Mutating an antibody Fv against RpfG

The target is the cyclic di-GMP phosphodiesterase response regulator RpfG: MKNDTPIALIITEDFSTKLFLRKHLDQKFHLIEKKTSDDAITIAETTNLDLVILDDRIKDAIDLCFNLKKRKRLFTTPIILITKSLKKSFKQKALKSGIFDFLYLPLKEDHLLSLLKKCEENKKSIKKVSSISFKLKNNPNK

The starting Fv, numbered sequentially along each chain: VH: QVQLVQSGAEVKKPGASVKVSCKAFGYTINAGIVHWVRQAPGQGLEWVGWIFPFLNKTNYAQKFQGRVTMTRDTSISTAYMELSRLRSDDTAVYYCARADLQIGAFDIWGQGTMVTVSS VL: DIQMTQSPSSVSASVGDRVTIACRASESILSDLNWYQQRPGKAPQLLIYAASNLFSGVPSRFSGSGSGTDFTLTINSLQPEDFATYYCQQDIILTTTFGGGTKLEIK

Backbone model:
Amino acid sequence: MKNDTPIALIITEDFSTKLFLRKHLDQKFHLIEKKTSDDAITIAETTNLDLVILDDRIKDAIDLCFNLKKRKRLFTTPIILITKSLKKSFKQKALKSGIFDFLYLPLKEDHLLSLLKKCEENKKSIKKVSSISFKLKNNPNK
Amino acid sequence: QVQLVQSGAEVKKPGASVKVSCKAFGYTINAGIVHWVRQAPGQGLEWVGWIFPFLNKTNYAQKFQGRVTMTRDTSISTAYMELSRLRSDDTAVYYCARADLQIGAFDIWGQGTMVTVSS
Amino acid sequence: DIQMTQSPSSVSASVGDRVTIACRASESILSDLNWYQQRPGKAPQLLIYAASNLFSGVPSRFSGSGSGTDFTLTINSLQPEDFATYYCQQDIILTTTFGGGTKLEIK
Repeated sequence: MKNDTPIALIITEDFSTKLFLRKHLDQKFHLIEKKTSDDAITIAETTNLDLVILDDRIKDAIDLCFNLKKRKRLFTTPIILITKSLKKSFKQKALKSGIFDFLYLPLKEDHLLSLLKKCEENKKSIKKVSSISFKLKNNPNK
Repeated sequence: QVQLVQSGAEVKKPGASVKVSCKAFGYTINAGIVHWVRQAPGQGLEWVGWIFPFLNKTNYAQKFQGRVTMTRDTSISTAYMELSRLRSDDTAVYYCARADLQIGAFDIWGQGTMVTVSS
Repeated sequence: DIQMTQSPSSVSASVGDRVTIACRASESILSDLNWYQQRPGKAPQLLIYAASNLFSGVPSRFSGSGSGTDFTLTINSLQPEDFATYYCQQDIILTTTFGGGTKLEIK
């Protein structure tokens, strides 16, 4: 779909989380909502996702993050993990799986907006590097 | 011109380590993922791992976990692969290659570095 | 993870022939399949990316087709410089895998 609206995948079974995210994201993103790892992987394989928000309360959330981030299509896509855990070992494990950053429960709008800004800045930095490489490659016969 | 230039051939004894360099010319090493691929004499291509120099992230094939380390020095546009506890079946040509972030395929390959492990 | 099977392992052909090389993935890789040519003593070179896209500078006698699990590289009107080994590679995941290769020899 070429409408320039960014696409966010939201993976949660929690109803209040869904409502919060719809309220704050629906004006900025086309939202795709899934409840399971298998459904999330299916969407990720066929859709150019700009953001993934993953609830750590779904079954095997960390393994899902590993699975998503190993895919070429999602390599540069930020994954934000919703969690209430402050345990250092959990945070280290999640970061190793490729999580971009955390969104702590209870959810707050100003924290979500701050994370979205970080994601956008990171995406711009990666695009800038790719654009420079593409220009050099497309000029091979100097 | 855009190219990857690797360090020269190495002869090592079993148990030693080898560190191969891969320098980017005509583009910034940050602009893609650097993969390492090896090819034993008369054999096919075997993936070793990758480094994304921009974020300093790595991932290694399970076969090489614990023996391989991939690093980079972005100031000199160079990636490195170090393989430790060498054994005779590590004898191969080691290639670095860039995976372009847009097309994904390995569009630039280094010339290869022969590493010979003999007792 | 994802196994890539090439067939045949070798093929003999004459200049001017049409040659097809097959590559099969153990699970769907959509269209995330690349083809490389390796001449003796040289590094591999990219021919085709994303199953069917001809890389810049590659002659139009090379073409790729397929999606899902079954892919084909076709060389129309074989030239002397095409005698080399050809590899397929899946890159749907960055823990990429190569096919075993197909050696194309002069008959």

Every structure here is predicted, and every binding outcome is computed from those structures rather than measured.

1. Light-chain Asp32 forms a salt bridge with target Lys72. Does mutating Asp32 to Tyr gain or lose affinity? Result: Predicted affinity falls sharply, and the starting design stays. The variant has no reliable pose, so its contacts are unknown. A likely cause is that tyrosine puts a bulky, neutral ring where a negative charge paired with the lysine.

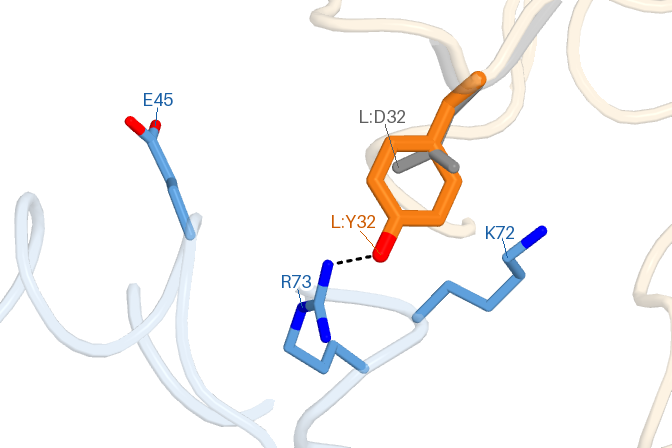
Light-chain Asp32 to Tyr, with the old side chain in gray, the new one in orange and target Glu45, Lys72 and Arg73 in blue. The close-ups each come from a single predicted structure, whose polar contacts are dashed; the text goes by what most predictions agree on, which may be fewer bonds.

2. Heavy-chain Ala31 rests against target Ser133. How does Ala31 to Ser affect recognition of the target? Result: Predicted recognition is essentially the same, and the mutation is not kept. The pose shifts and the serine lies against target Ser130, apparently trading one small contact for another.

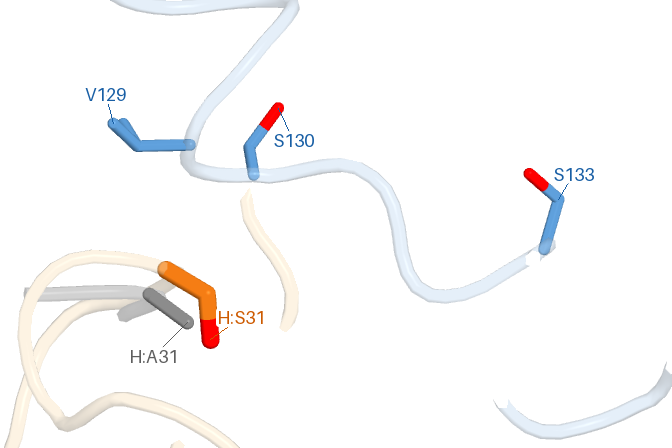
Heavy-chain Ala31 to Ser, with target Val129, Ser130 and Ser133.

3. Heavy-chain Ile33 packs against target Phe75. Could Ile33 to Tyr boost binding? Result: No, predicted binding is greatly reduced, and Ile33 stays. The antibody cannot be placed with confidence. Tyrosine may be too large or too polar for the space beside Phe75, which heavy-chain Trp50 and Phe52 also border.

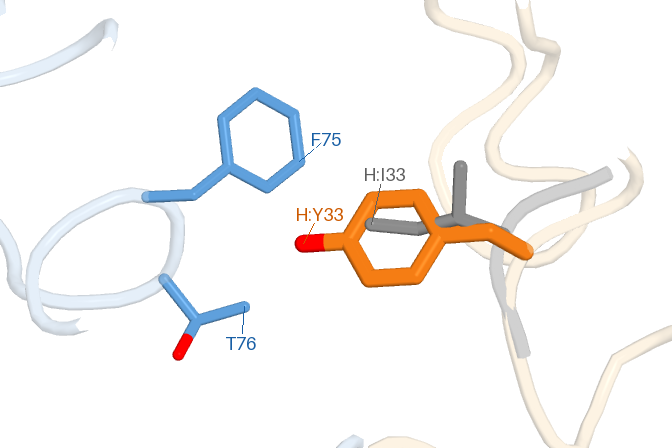
Heavy-chain Ile33 to Tyr, with target Phe75 and Thr76.

4. Heavy-chain Ala31 touches target Ser133, and heavy-chain Asp107 makes a salt bridge with target Lys137. Do Ala31 to Tyr and Asp107 to Trp together weaken or strengthen binding? Result: Neither; modelled binding is about steady, and the pair is dropped. In a shifted pose, Tyr31 meets target Val129 and Ile132, and Trp107 lies against Lys137. Heavy-chain Tyr27, Asp100 and Leu101 gain contacts with target Leu136, Ser133 and Phe75, respectively. The added packing may only offset the lost salt bridge.

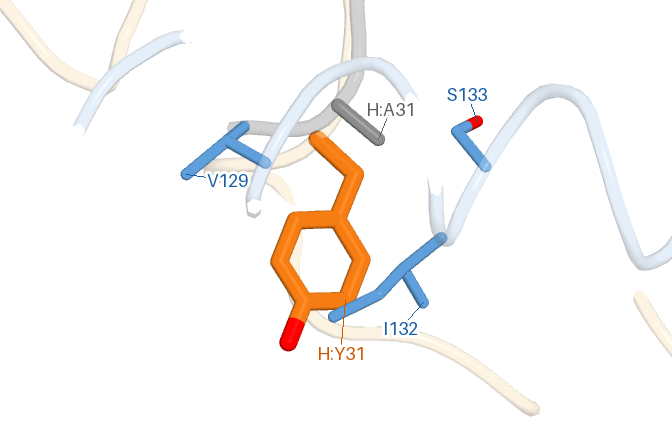
Heavy-chain Ala31 to Tyr, with target Val129, Ile132 and Ser133.

5. Heavy-chain Gln102 grazes target Ser130 and Phe134, while light-chain Asp32 pairs with target Lys72. Does combining Gln102 to Asn with Asp32 to Ile gain or lose affinity? Result: The variant loses much of its predicted affinity and is discarded. No dependable pose emerges. The two effects cannot be separated, though the parallel with trial 1 casts suspicion on losing the charge of Asp32.

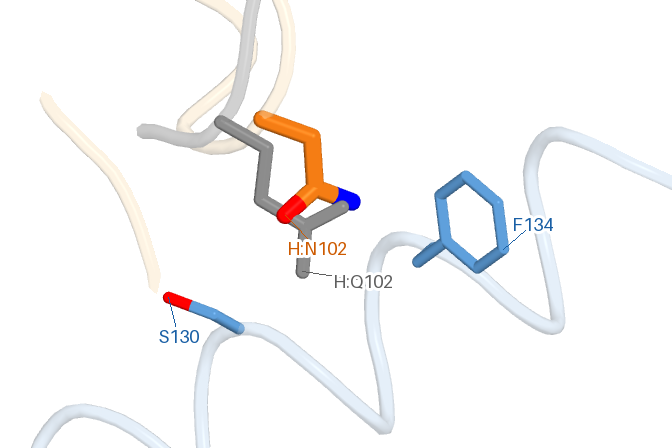
Heavy-chain Gln102 to Asn, laid onto the earlier design's pose, with target Ser130 and Phe134.

6. Heavy-chain Gly26 and Leu55 brush target Leu136 and Asn122, respectively, heavy-chain Asp100 has no stable contact, and light-chain Phe55 skims target Lys137. What happens to recognition with heavy-chain Gly26 to Arg, Leu55 to Phe and Asp100 to Thr, plus light-chain Phe55 to Trp? Result: Computed recognition looks much the same, and none is kept. Heavy-chain Phe55 and Leu101 now pack against target Ile126 and Thr76, respectively, and light-chain Trp55 against Lys137. Arg26 only brushes Leu136, as Thr100 does target Ser133. The contacts do not explain why the extra packing brings no benefit.

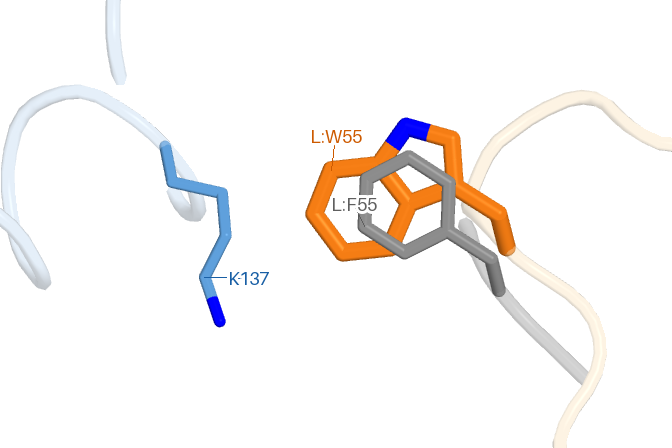
Light-chain Phe55 to Trp, with target Lys137.

7. Heavy-chain Ile33 contacts target Phe75, heavy-chain Ala99 and Phe106 have no lasting target contact, and light-chain Ile92 shares a backbone hydrogen bond with target Lys72. Could Ile33 to Val, Ala99 to Val, Phe106 to Met and Ile92 to Thr together boost binding? Result: No, binding is expected to be far weaker, and all four are dropped. There is no trustworthy pose to inspect. Reduced packing at Phe75 or altered support for the loops could contribute, but no single mutation can be blamed.

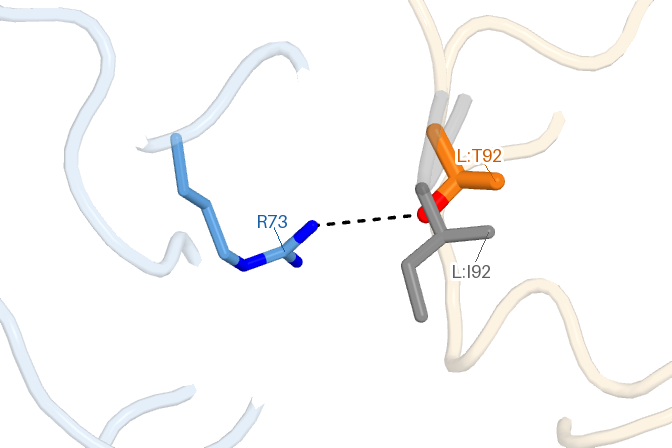
Light-chain Ile92 to Thr, with target Arg73.

8. Light-chain Ile93 lies against target Lys70 and Arg71. Does Ile93 to Leu weaken or strengthen binding? Result: Neither; predicted binding holds roughly steady, and Ile93 stays. Leucine keeps both contacts, probably because either nonpolar isomer suits the hydrocarbon portions of these long residues.

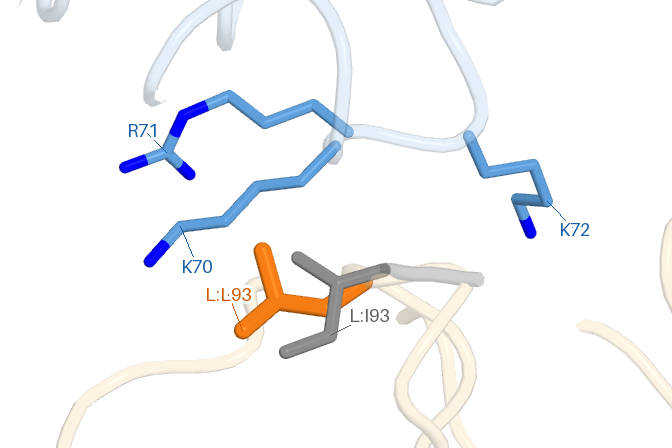
Light-chain Ile93 to Leu, with target Lys70, Arg71 and Lys72.

9. Heavy-chain Leu55 just reaches target Asn122, and heavy-chain Gln102 grazes target Ser130 and Phe134. Does a variant with Leu55 to Lys and Gln102 to Glu gain or lose affinity? Result: It gains predicted affinity and becomes the best design so far. Lys55 hydrogen-bonds to Asn122, which a leucine side chain cannot do. Glu102 has no stable contact, although its charge may suit this lysine-rich target from a distance. Either mutation, or both, could be responsible.

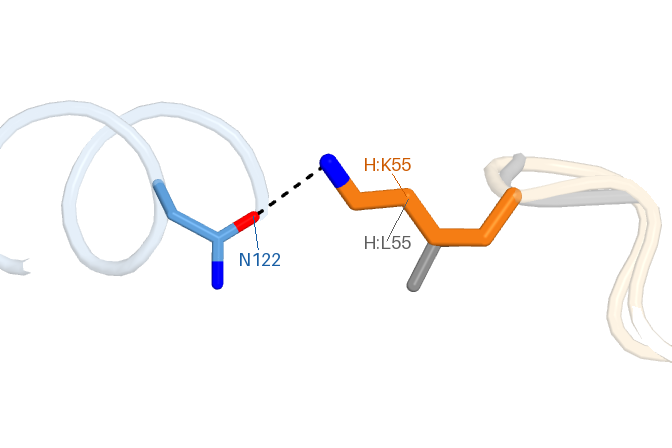
Heavy-chain Leu55 to Lys, with target Asn122.

10. Heavy-chain Ala31 now only brushes target Val129 and Ser133, heavy-chain Ile103 grazes target Lys72, and heavy-chain Asp107 pairs with target Lys137. Light-chain Thr96 has no regular partner on the target. How do Ala31 to Ser, Ile103 to Glu, Asp107 to Tyr and Thr96 to Tyr affect recognition? Result: Modelled recognition improves, and all four carry forward. The pose shifts, Glu103 takes over the salt bridge to Lys137, and Tyr107 packs against target Leu136 and Lys137. Ser31 makes only glancing contacts, and Tyr96 none that persist. Heavy-chain Val2 and Tyr27 also reach Leu136 and heavy-chain Lys55 meets target Ile126, while light-chain Ile93 loses target Arg71. Unlike trial 4, this set adds a ring at position 107 while still giving Lys137 an acidic partner. That may explain the gain, though no mutation is isolated here.

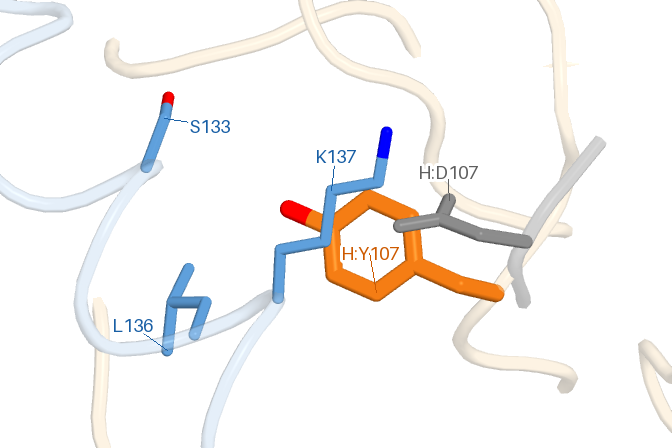
Heavy-chain Asp107 to Tyr, with target Ser133, Leu136 and Lys137.

11. Heavy-chain Tyr27 rests on target Leu136, and heavy-chain Ser31 lightly touches target Val129, Ser130, Ile132 and Ser133. Could Tyr27 to Leu with Ser31 to Thr boost binding? Result: No, the pair reduces predicted binding and is not kept. Leu27 still meets Leu136, while Thr31 packs against Ile132 and makes a backbone hydrogen bond with Ser133. However, heavy-chain Val2 loses Leu136, heavy-chain Asp100 loses its hydrogen bond to Ser133, and light-chain Phe55 loses target Lys137. These losses seem to outweigh the local gains.

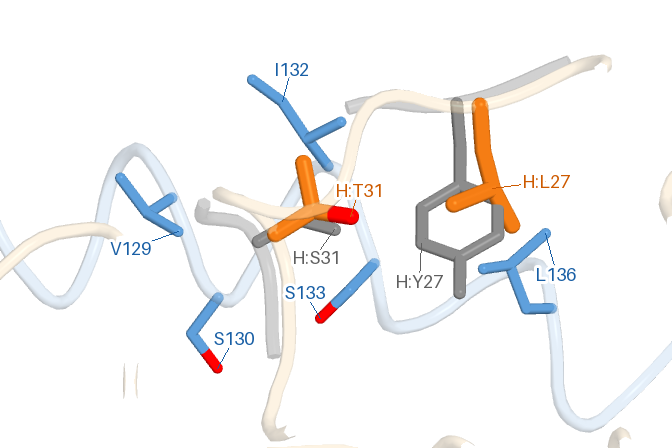
Heavy-chain Ser31 to Thr and Tyr27 to Leu, with target Val129, Ser130, Ile132, Ser133 and Leu136.

12. Light-chain Ser31 has no stable target contact, and light-chain Ile92 bonds backbone to backbone with target Lys72. Do Ser31 to Lys and Ile92 to Leu gain or lose affinity? Result: Neither; computed affinity is about unchanged, and the best design so far stands. Lys31 finds no consistent partner. Leu92 keeps the hydrogen bond, presumably because that bond uses no side-chain atoms.

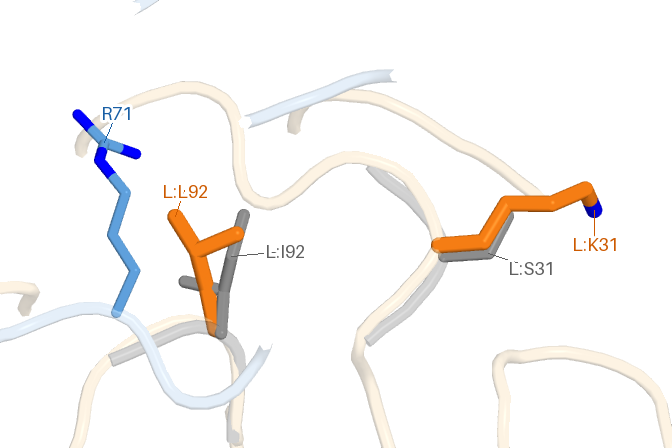
Light-chain Ile92 to Leu and Ser31 to Lys, with target Arg71.

13. Heavy-chain Ile33 sits against target Phe75, and light-chain Ile92 holds the backbone of target Lys72. Do Ile33 to Leu and Ile92 to Leu weaken or strengthen binding? Result: Neither; predicted binding stays about level, and both isoleucines remain. Both contacts survive, though heavy-chain Leu101 loses target Ser130. Set beside trial 3, this suggests that position 33 accepts an aliphatic side chain of similar size more readily than a large ring.

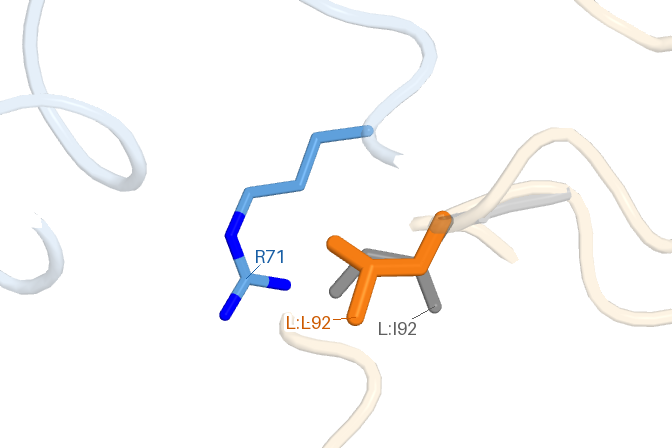
Light-chain Ile92 to Leu, with target Arg71.

14. Light-chain Thr95 makes no lasting contact with the target. What does Thr95 to Pro do to recognition? Result: Predicted recognition improves, making this the best design so far. Proline has no stable target contact either. Elsewhere, light-chain Ile93 regains target Arg71, heavy-chain Ser31 settles against target Ile132, and heavy-chain Phe52 moves from target Phe75 to Ile126. Heavy-chain Leu101 loses target Phe75 and Ser130. Proline restricts backbone rotation, so it may hold its loop in a shape suited to target residues 70 to 72, but the contacts alone do not establish this.

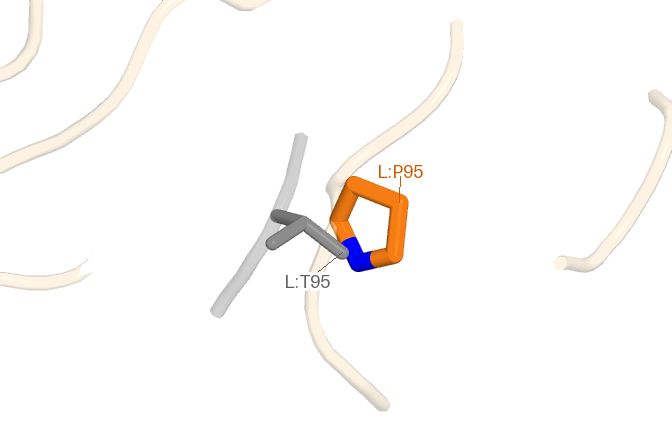
Light-chain Thr95 to Pro, with no target residue near enough to be drawn.

15. Heavy-chain Phe54 lies across Ser125, Ile126 and Val129 on a target helix. Could Phe54 to Arg boost binding? Result: No, modelled binding drops steeply, and Phe54 stays. Arginine hydrogen-bonds to Ser125 and still touches Val129, but it loses Ile126, as do heavy-chain Phe52 and Lys55. A new hydrogen bond apparently cannot replace the ring's cover of this largely hydrophobic patch.

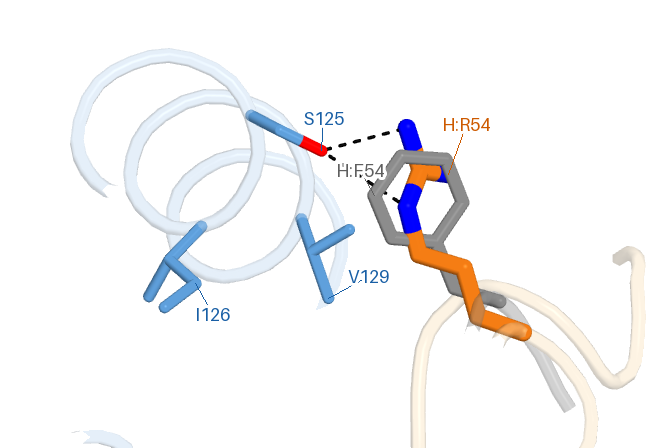
Heavy-chain Phe54 to Arg, with target Ser125, Ile126 and Val129.

16. Heavy-chain Gly26 has no stable target contact. In the light chain, Tyr49 touches target Lys137, Ile93 touches target Lys70 and Arg71, and Leu94 packs against target Lys70 and Phe75 while bonding to the Lys70 backbone. Do Gly26 to Glu, Tyr49 to Phe, Ile93 to Arg and Leu94 to Thr weaken or strengthen binding? Result: They greatly weaken predicted binding and are discarded. The pose shifts, and neither Glu26 nor Phe49 holds a target contact. Arg93 keeps its packing but brings a positive charge near Arg71, while Thr94 keeps only the backbone bond. Heavy-chain Ser31 and Arg98 lose target Ile132 and Leu136, respectively, and light-chain Tyr96 loses a contact it had acquired with Phe75. Repulsion and lost packing are plausible causes, but their shares are unknown.

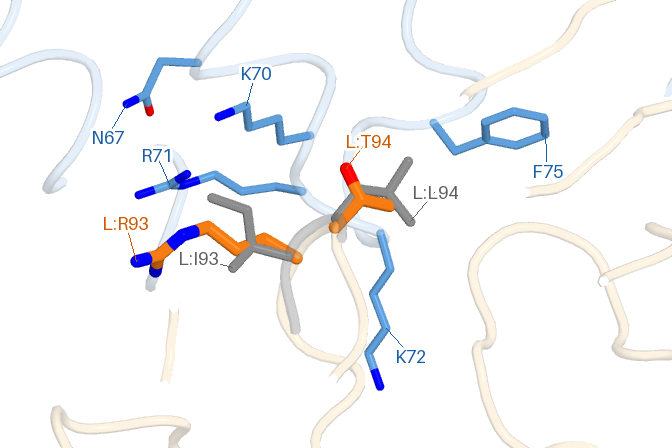
Light-chain Ile93 to Arg and Leu94 to Thr, with target Asn67, Lys70, Arg71, Lys72 and Phe75.

The overall best is the design from trial 14, predicted to bind far better than the start. It carries heavy-chain Ala31 to Ser, Leu55 to Lys, Gln102 to Glu, Ile103 to Glu and Asp107 to Tyr, with light-chain Thr95 to Pro and Thr96 to Tyr.

Its sequence: VH: QVQLVQSGAEVKKPGASVKVSCKAFGYTINSGIVHWVRQAPGQGLEWVGWIFPFKNKTNYAQKFQGRVTMTRDTSISTAYMELSRLRSDDTAVYYCARADLEEGAFYIWGQGTMVTVSS VL: DIQMTQSPSSVSASVGDRVTIACRASESILSDLNWYQQRPGKAPQLLIYAASNLFSGVPSRFSGSGSGTDFTLTINSLQPEDFATYYCQQDIILPYTFGGGTKLEIK

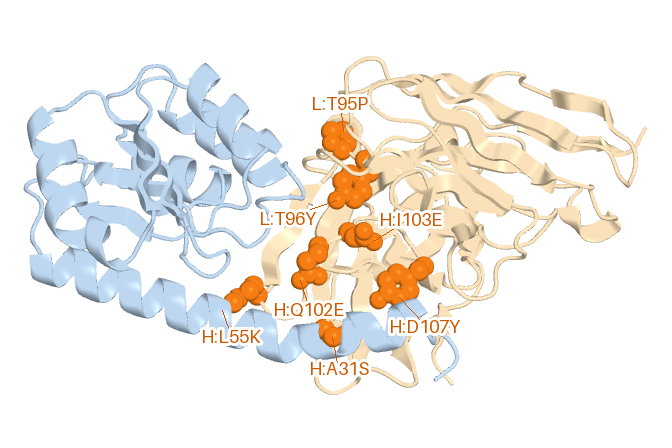
The whole final complex, with the target in pale blue, the binder in pale orange and the side chains that differ from the start as orange spheres.

Along the target's helical surface, the predictions favor hydrophobic cover flanked by polar partners. Heavy-chain Phe54 covers target Ile126 and Val129, and heavy-chain Val2, Tyr27 and Tyr107 gather around target Leu136. Heavy-chain Lys55 hydrogen-bonds to target Asn122, heavy-chain Arg98 and Asp100 do so to target Ser133, and heavy-chain Glu103 pairs with target Lys137. The new residues among these arrived in groups, so their individual worth is uncertain.

Around target Lys70 to Phe75, the predictions favor acids at light-chain 32 and 91 for target Lys72, and a nonpolar side chain at light-chain 93. They also favor proline at light-chain 95, next to the stretch that bonds to the target backbone. Target Phe75 is served by isoleucine or leucine at heavy-chain 33, together with light-chain Leu94 and Tyr96.

The predictions disfavor removing the acid at light-chain 32, placing tyrosine at heavy-chain 33 or replacing heavy-chain Phe54 with arginine. Less certainly, they disfavor a positive charge beside target Arg71 and a small polar residue at light-chain 94. Extra contacts alone do not reliably improve predicted binding.